The surface this nanobody covers is mostly helical, with a short loop along one edge, and it mixes hydrophobic side chains with acidic and basic ones. It belongs to a double-stranded DNA-binding domain protein from Candidatus Micrarchaeota. Every structure and binding verdict here is computed, and none is measured.

Target sequence: MSEEEELEQIKKKKLEAKKANEQLKATLRVALEEGAYNRIMNVAVANEELYLTAAKNVLVYYKRTGRKMNEVDLLSLLRAIKEQTETKTTITFHKK

Starting nanobody: QVQLAESGGGLVQAGGSLRLSCAASGRTSFILAMGWFRQAPGKERDFVAGISVGSGNTYYADSVKGRFTITRDNYKNTLYLQMDSLKPEDTAVYYCKGEIPFNLDGGSSEVWGQGTLVTVSS

The predicted pose of the binder on its target:
């Protein structure tokens, strides 16, 4: 692969990632009230795994209920996700 | 895992009142929202009322606004539906629903109770 072809492939991947990220942000703006949107964007900076899990749940909740989460609802979701993850880790550890 | 159990259904005359209860058990801290749905014979299950557990915001179908009141006791993890000014059209099986997070194992994001029958006579 030539240096030009490698550079072009890098540019294409960067553009695709940028588009995907912007699409997710746009969808979350529809599914969240402003305070909740600001909160989940802070989560995205601090913890990508938690962000992606929360985003999926926000979208499922919106599709199923037709309702946007506000900040208090999002905090409840984040707490529930962390508890689920901690419970799975504890169970796996104790089985060993 | 969350389980829901409804109670309080029965026979009542038009204009009367009933209070439905839905006791939640198991990992109730996972519940994001709860609601009541109803299904009359030969019809689809319709939304009646809902409540967000975190914020406490309530939502009602137009057909029950002003007559039904949804509440939740966070300490007891019990959802209530106060039904006043009942009409024969309110006759249905009433179901309690809980919204829970989509878990990492791919489990369902909703849970339903068994239903409780409400019959409103003319």
């Amino acid at each position: 692969m030539s240096e030009e072809e490698e550079l072009e492939q890098i540019k294409k991947k960067k553009l695709e990632a940028k588009k995907a990220n912007e699409q997710l942000k746009a969808t979350l703006r529809v599914a969240l009230e402003e305070g909740a949107y600001n909160r989940i964007m802070n989560v995205a900076v601090a913890n990508e795994e938690l962000y992606l899990t929360a985003a999926k749940n926000v979208l499922v909740y919106y599709k199923r209920t037709g309702r946007k989460m506000n900040e208090v609802d999002l905090l409840s979701l984040l707490r529930a996700i962390k508890e689920q993850t901690e419970t799975k880790t504890t169970i796996t550890f104790h089985k060993k | 895992q969350v389980q829901l159990a409804e109670s309080g259904g029965g026979l009542v005359q038009a204009g009367g009142s009933l209070r439905l209860s839905c006791a939640a058990s198991g990992r109730t801290s996972f519940i994001l929202a709860m609601g009541w749905f109803r299904q009359a014979p030969g019809k689809e299950r319709d939304f009646v009322a809902g409540i967000s557990v975190g914020s406490g915001n309530t939502y009602y179908a137009d057909s029950v606004k002003g007559r039904f009141t949804i509440t939740r006791d966070n300490y007891k993890n019990t959802l209530y539906l106060q039904m006043d000014s009942l009409k024969p059209e309110d006759t249905a099986v009433y179901y309690c629903k809980g919204e829970i997070p989509f878990n990492l194992d791919g489990g369902s994001s909703e849970v339903w109770g068994q239903g409780t029958l409400v019959t409103v006579s003319s």

Numbering runs sequentially along each chain, without an antibody scheme. Swaps are always in the binder, and each variant is built on and compared with the baseline, the best design so far.

We begin with S29E+E99R. The binder's Ser29, in CDR1, hydrogen-bonds to target Glu83, and its Glu99, in CDR3, forms a salt bridge with target Arg64 while touching Thr65. Predicted binding is far weaker than the baseline's. The variant cannot be placed reliably, perhaps because each swap sets like charges face to face.

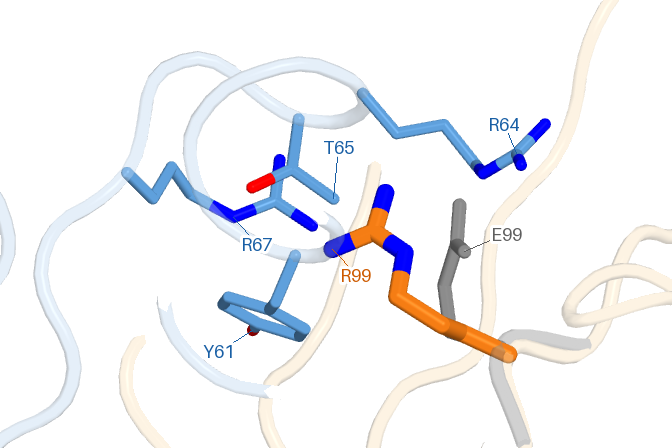
E99R, overlaid on the earlier design's pose near target Tyr61, Arg64, Thr65 and Arg67, with the old side chain gray, the new one orange and target residues blue. Each close-up shows one of several predicted models, with close polar atoms joined by dashes; the text follows the consensus of the predictions, so the two can differ.

Here F102E+D105Q is examined, both in CDR3. Phe102 rests against target Lys56 and bonds through the backbone to target Asn57, while Asp105 pairs with target Lys88. Modelled binding is diminished. Glu102 keeps those contacts, but Gln105 finds no lasting partner, so the lost salt bridge or the missing ring may be responsible.

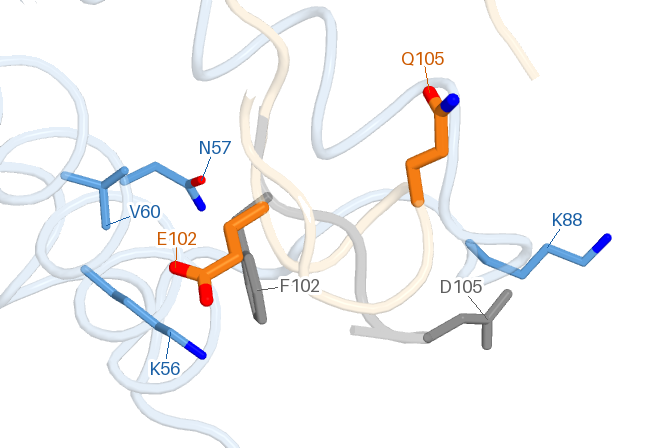
F102E and D105Q with target Lys56, Asn57, Val60 and Lys88.

S55R+F102Y alters that same ring along with CDR2's Ser55, which hydrogen-bonds to target Asp73 by both side chain and backbone. By the model's reckoning, this is a far weaker binder. No dependable pose emerges. Arginine complements aspartate in charge, but may be too long for a serine's place.

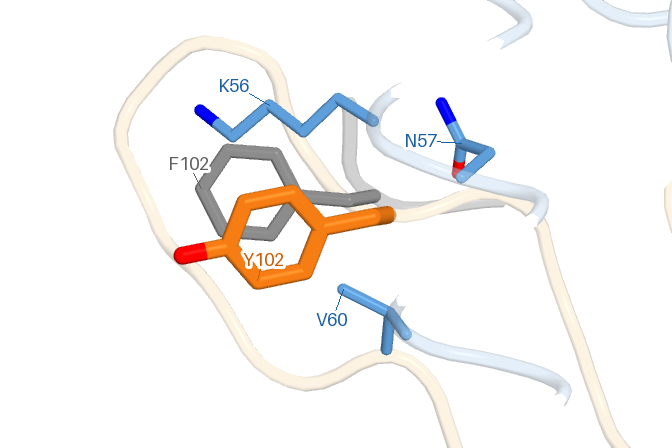
F102Y with target Lys56, Asn57 and Val60.

Let's talk about S55Y+F102Y, which puts tyrosines at the same sites, facing target Asp73 and Lys56. It hurts predicted binding badly, and the pose is again uncertain. Bulk at position 55 could be the cause, but so could the added hydroxyl at 102, shared with the previous variant.

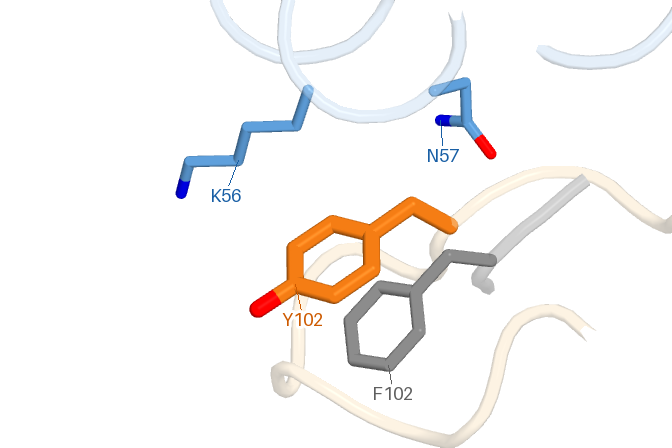
F102Y beside target Lys56 and Asn57.

Binding is next assessed for S55G+N57L. This removes the serine side chain facing target Asp73 and replaces the binder's own Asn57, which grazes target Asn70. The variant is expected to bind less strongly, and it has no settled pose. Glycine cannot crowd anything, suggesting that the serine hydroxyl itself matters, though Leu57 may contribute.

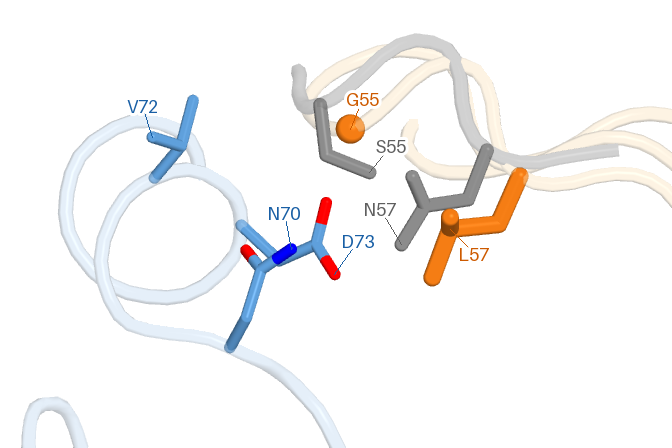
S55G and N57L with target Asn70, Val72 and Asp73.

Now S55N+L104V is examined. Ser55 again gives up its place at target Asp73, while CDR3's Leu104 has no steady partner. Computed binding is greatly diminished, with no trustworthy pose. Asparagine can donate hydrogen bonds, but perhaps not with serine's geometry, and valine might reshape CDR3.

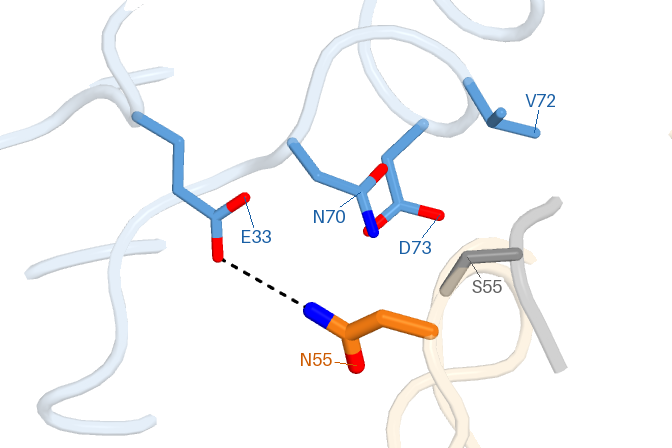
S55N with target Glu33, Asn70, Val72 and Asp73.

R27L+L32M changes CDR1, where Arg27 brushes target Thr87 and Leu32 lies against target Leu77. The model reckons it a much weaker binder and cannot position it with confidence. Losing a charge or introducing a more flexible chain could matter, but the original contacts offer little explanation.

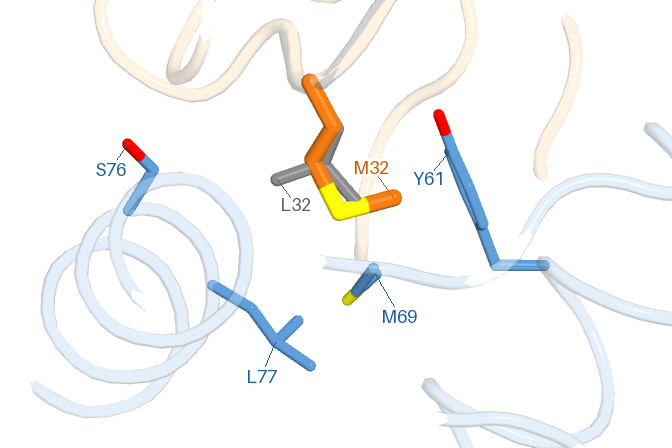
L32M, overlaid on the earlier design's pose, with target Tyr61, Met69, Ser76 and Leu77.

Consider S55G+E99D, which alters the binder's partners for target Asp73 and Arg64. It sharply hurts predicted binding and leaves the pose unresolved. Aspartate keeps the negative charge but has less reach, so a strained salt bridge may compound the loss of the hydroxyl.

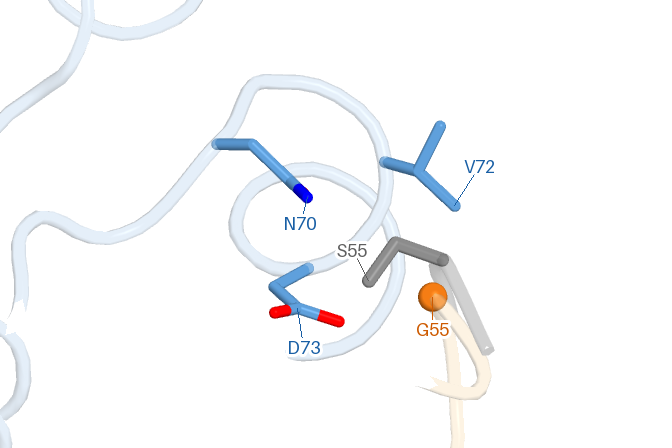
S55G with target Asn70, Val72 and Asp73.

In A33V+G54D, the outgoing Ala33 of CDR1 touches target Tyr61, and Gly54 of CDR2 skims target Val72, Asp73 and Ser76. The variant is predicted to bind far less strongly, without a credible pose. Both swaps add bulk close to the target, and the new aspartate may also repel Asp73.

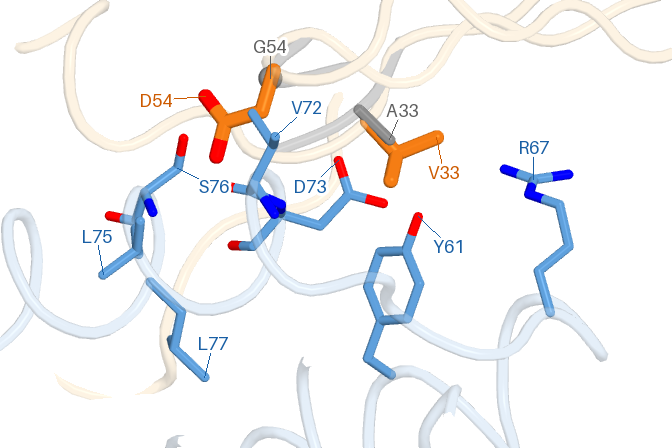
G54D and A33V, overlaid on the earlier design's pose, with target Tyr61, Arg67, Val72, Asp73, Leu75, Ser76 and Leu77.

Here F30I+S52M is examined. CDR1's Phe30 covers target Ala80, Glu83 and Gln84, and CDR2's Ser52 only just reaches target Tyr61 and Asp73. Modelled binding is enhanced, and this becomes the baseline. Ile30 retains the ring's partners, while Met52 settles against Tyr61 and Asp73, plausibly filling space that serine leaves empty. Binder Arg27 gains a hydrogen bond to the backbone of target Glu83, although Ala33 leaves target Tyr61 and Glu99 leaves target Thr65.

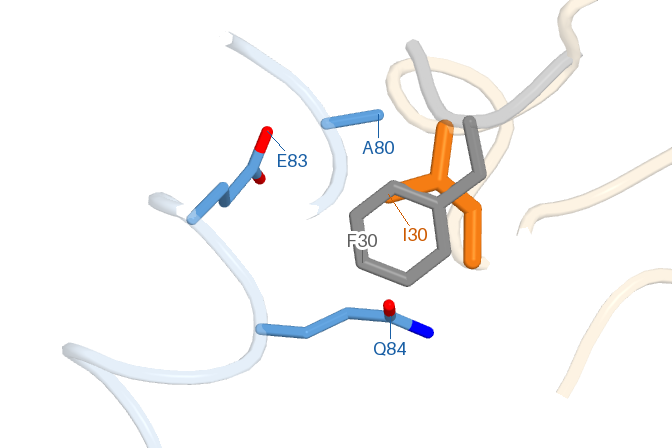
F30I with target Ala80, Glu83 and Gln84.

S29K+P101A replaces the serine bonded to target Glu83 and the CDR3 proline nestled among target Leu77, Ala80, Ile81 and Gln84. By the model's reckoning it is a stronger binder, and both swaps carry forward. Lys29 merely grazes Ala80 and Glu83, while Ala101 touches Ala80 and makes a backbone hydrogen bond to Gln84.

Removing proline may let CDR3 resettle, and lysine may suit the nearby acid, but their effects cannot be separated. Binder Leu104 now meets target Leu52 and Lys56, and framework Phe47 meets target Arg67. Binder Arg27 loses its new bond, and Ile30 slips off target Ala80.

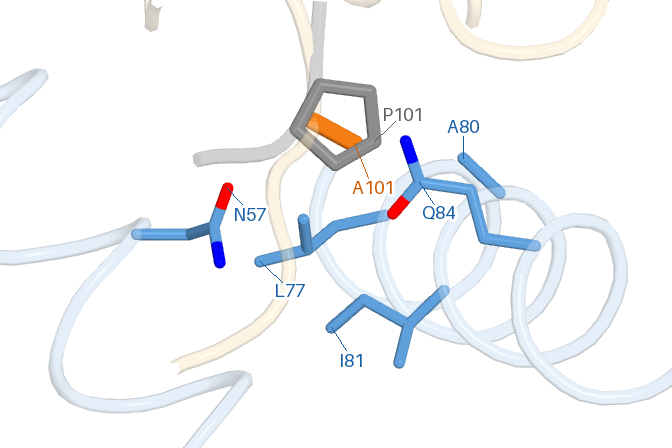
P101A with target Asn57, Leu77, Ala80, Ile81 and Gln84.

Let's turn to K97S+F102Q in CDR3. Lys97 sits near the like-charged target Arg64, and Phe102 now spans target Lys56, Asn57 and Val60. The pair hurts predicted binding severely, and no reliable pose remains. Any relief from repulsion may be outweighed by losing the ring, or Lys97 may help support its own loop.

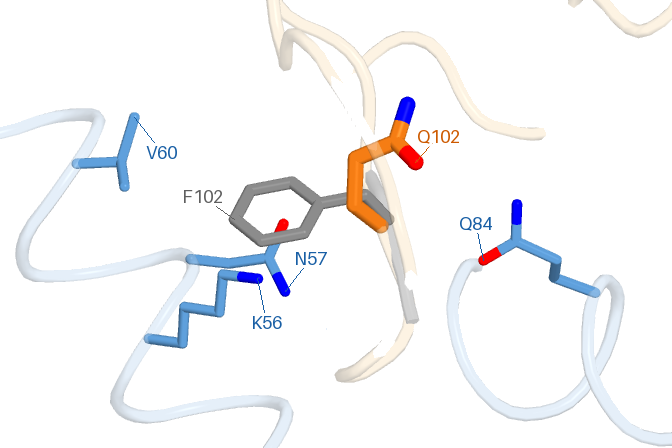
F102Q with target Lys56, Asn57, Val60 and Gln84.

Binding is now assessed for L32F+S109K. Leu32 contacts target Leu77, and CDR3's Ser109 hydrogen-bonds to target Arg64. The variant is expected to bind more strongly and takes over as the baseline. Phe32 reaches Tyr61 and Met69 as well as Leu77, while Lys109 lies against target Val60. A broad, rigid ring may fill this hydrophobic patch better than leucine or methionine, though it is not tested alone. Binder Arg27 also bonds to target Gln84, and Ala101 reaches target Ile81.

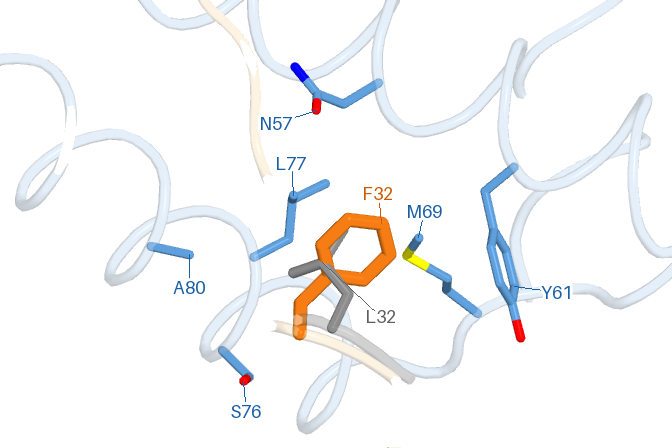
L32F with target Asn57, Tyr61, Met69, Ser76, Leu77 and Ala80.

Here F32N+F102L is examined, replacing the ring on the target's Tyr61, Met69 and Leu77 and the ring beside its Lys56 and Val60. Computed binding is greatly diminished. Asn32 only brushes Leu77 and Ala80, and Leu102 keeps just the backbone bond to target Asn57. Binder Arg27 and Phe47 also lose target Gln84 and Arg67, respectively. Reduced nonpolar coverage is the likely cause.

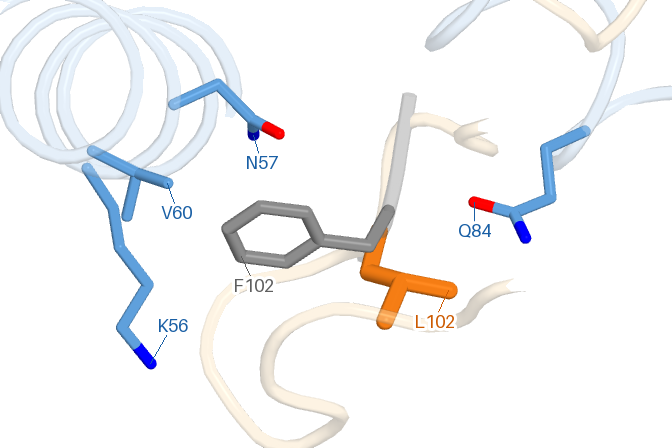
F102L with target Lys56, Asn57, Val60 and Gln84.

S55L+K109R changes the serine, which now touches target Val72 besides bonding to Asp73, and the lysine on target Val60. The model rates it a far weaker binder. Leu55 keeps Val72 but loses the Asp73 bonds, and Arg109 keeps Val60 but approaches the positive target Lys56. Both plausibly cost binding, and binder Met52 leaves target Tyr61 too. New hydrogen bonds from binder Val53 to target Ser76 and binder Asn57 to target Asp73 apparently do not compensate.

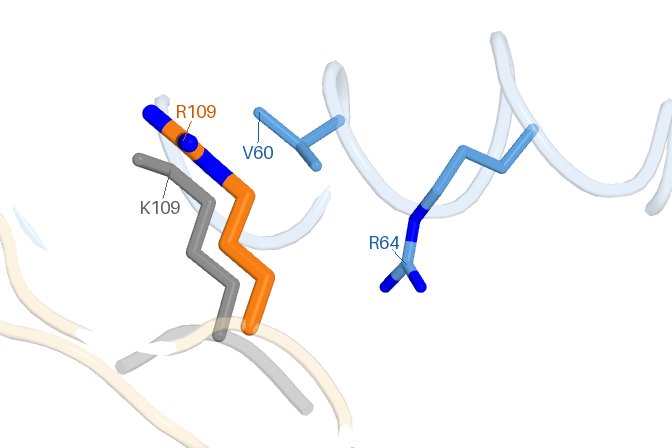
K109R with target Val60 and Arg64.

Let's talk about S55N+F102I, revisiting the serine at target Asp73 and the ring across target Lys56, Asn57 and Val60. It hurts predicted binding greatly. Asn55 only skims target Val72, and the binder's Asn57 bonds to Asp73 instead. Ile102 keeps most of the ring's contacts, yet binder Arg27, Phe32 and Phe47 lose target Gln84, Tyr61 and Arg67, respectively. The whole binder may be shifting.

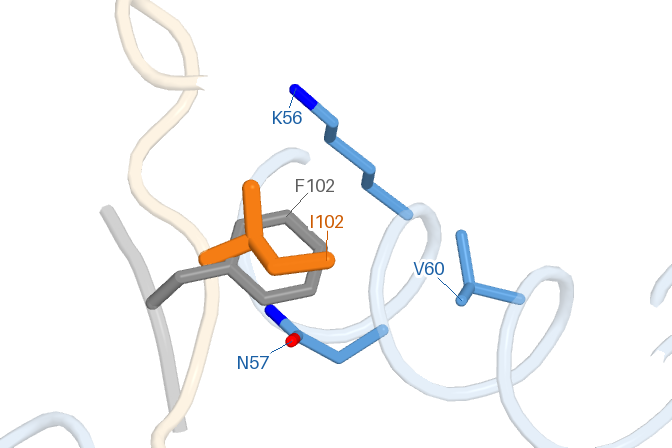
F102I with target Lys56, Asn57 and Val60.

Binding is also assessed for R27K+N57R. Arg27 hydrogen-bonds to target Gln84, Thr87 and the Glu83 backbone, while binder Asn57 lightly touches target Asn70. The variant is predicted to bind about as strongly as the baseline, which stays in place. Lys27 keeps Glu83 and Thr87 but not Gln84, and Arg57 forms a salt bridge with target Glu33. The changes may offset each other, or each may matter little.

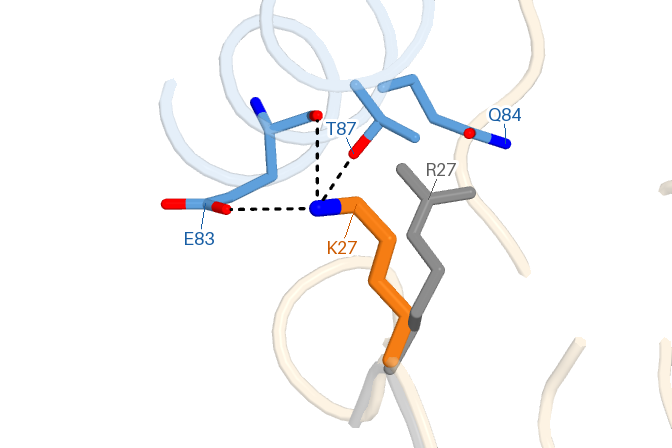
R27K with target Glu83, Gln84 and Thr87.

The best design overall carries S29K+F30I+L32F+S52M+P101A+S109K. It has a confidently modelled interface and is predicted to bind far better than the start.

Final nanobody: QVQLAESGGGLVQAGGSLRLSCAASGRTKIIFAMGWFRQAPGKERDFVAGIMVGSGNTYYADSVKGRFTITRDNYKNTLYLQMDSLKPEDTAVYYCKGEIAFNLDGGSKEVWGQGTLVTVSS

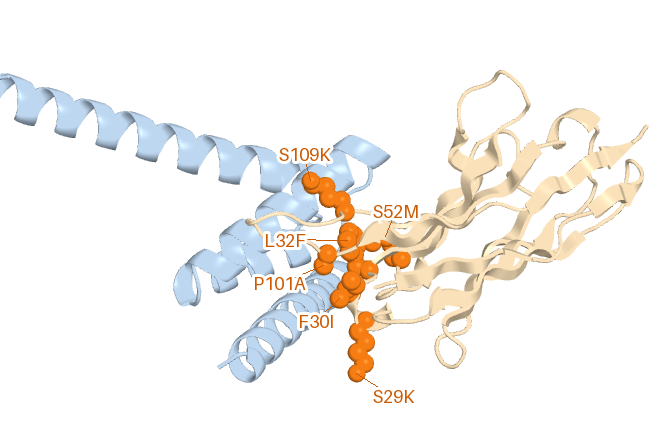
The final complex, with the target pale blue, the binder pale orange and side chains that differ from the start as orange spheres.

Because the swaps come in pairs, what this target wants is an inference. The predictions favor nonpolar coverage of its helices: binder Phe32 over Tyr61, Met69 and Leu77, Met52 against Tyr61, Ile30 along Glu83 and Gln84, and a small Ala101 beside Ala80 and Ile81. They also favor Phe102 across Lys56 and Val60, supported by Leu104 near Leu52. Every variant that replaces Phe102 ranks lower.

Among polar contacts, the predictions favor binder Ser55 at target Asp73, glutamates at 99 and 110 facing target Arg64, and Asp105 facing target Lys88. Position 27 appears to accept arginine or lysine, and lysines at 29 and 109 are part of the best combination. They argue against replacing Ser55, crowding positions 33 and 54, making position 32 small and polar, or matching the target's charge directly opposite Glu83, Asp73 or Arg64.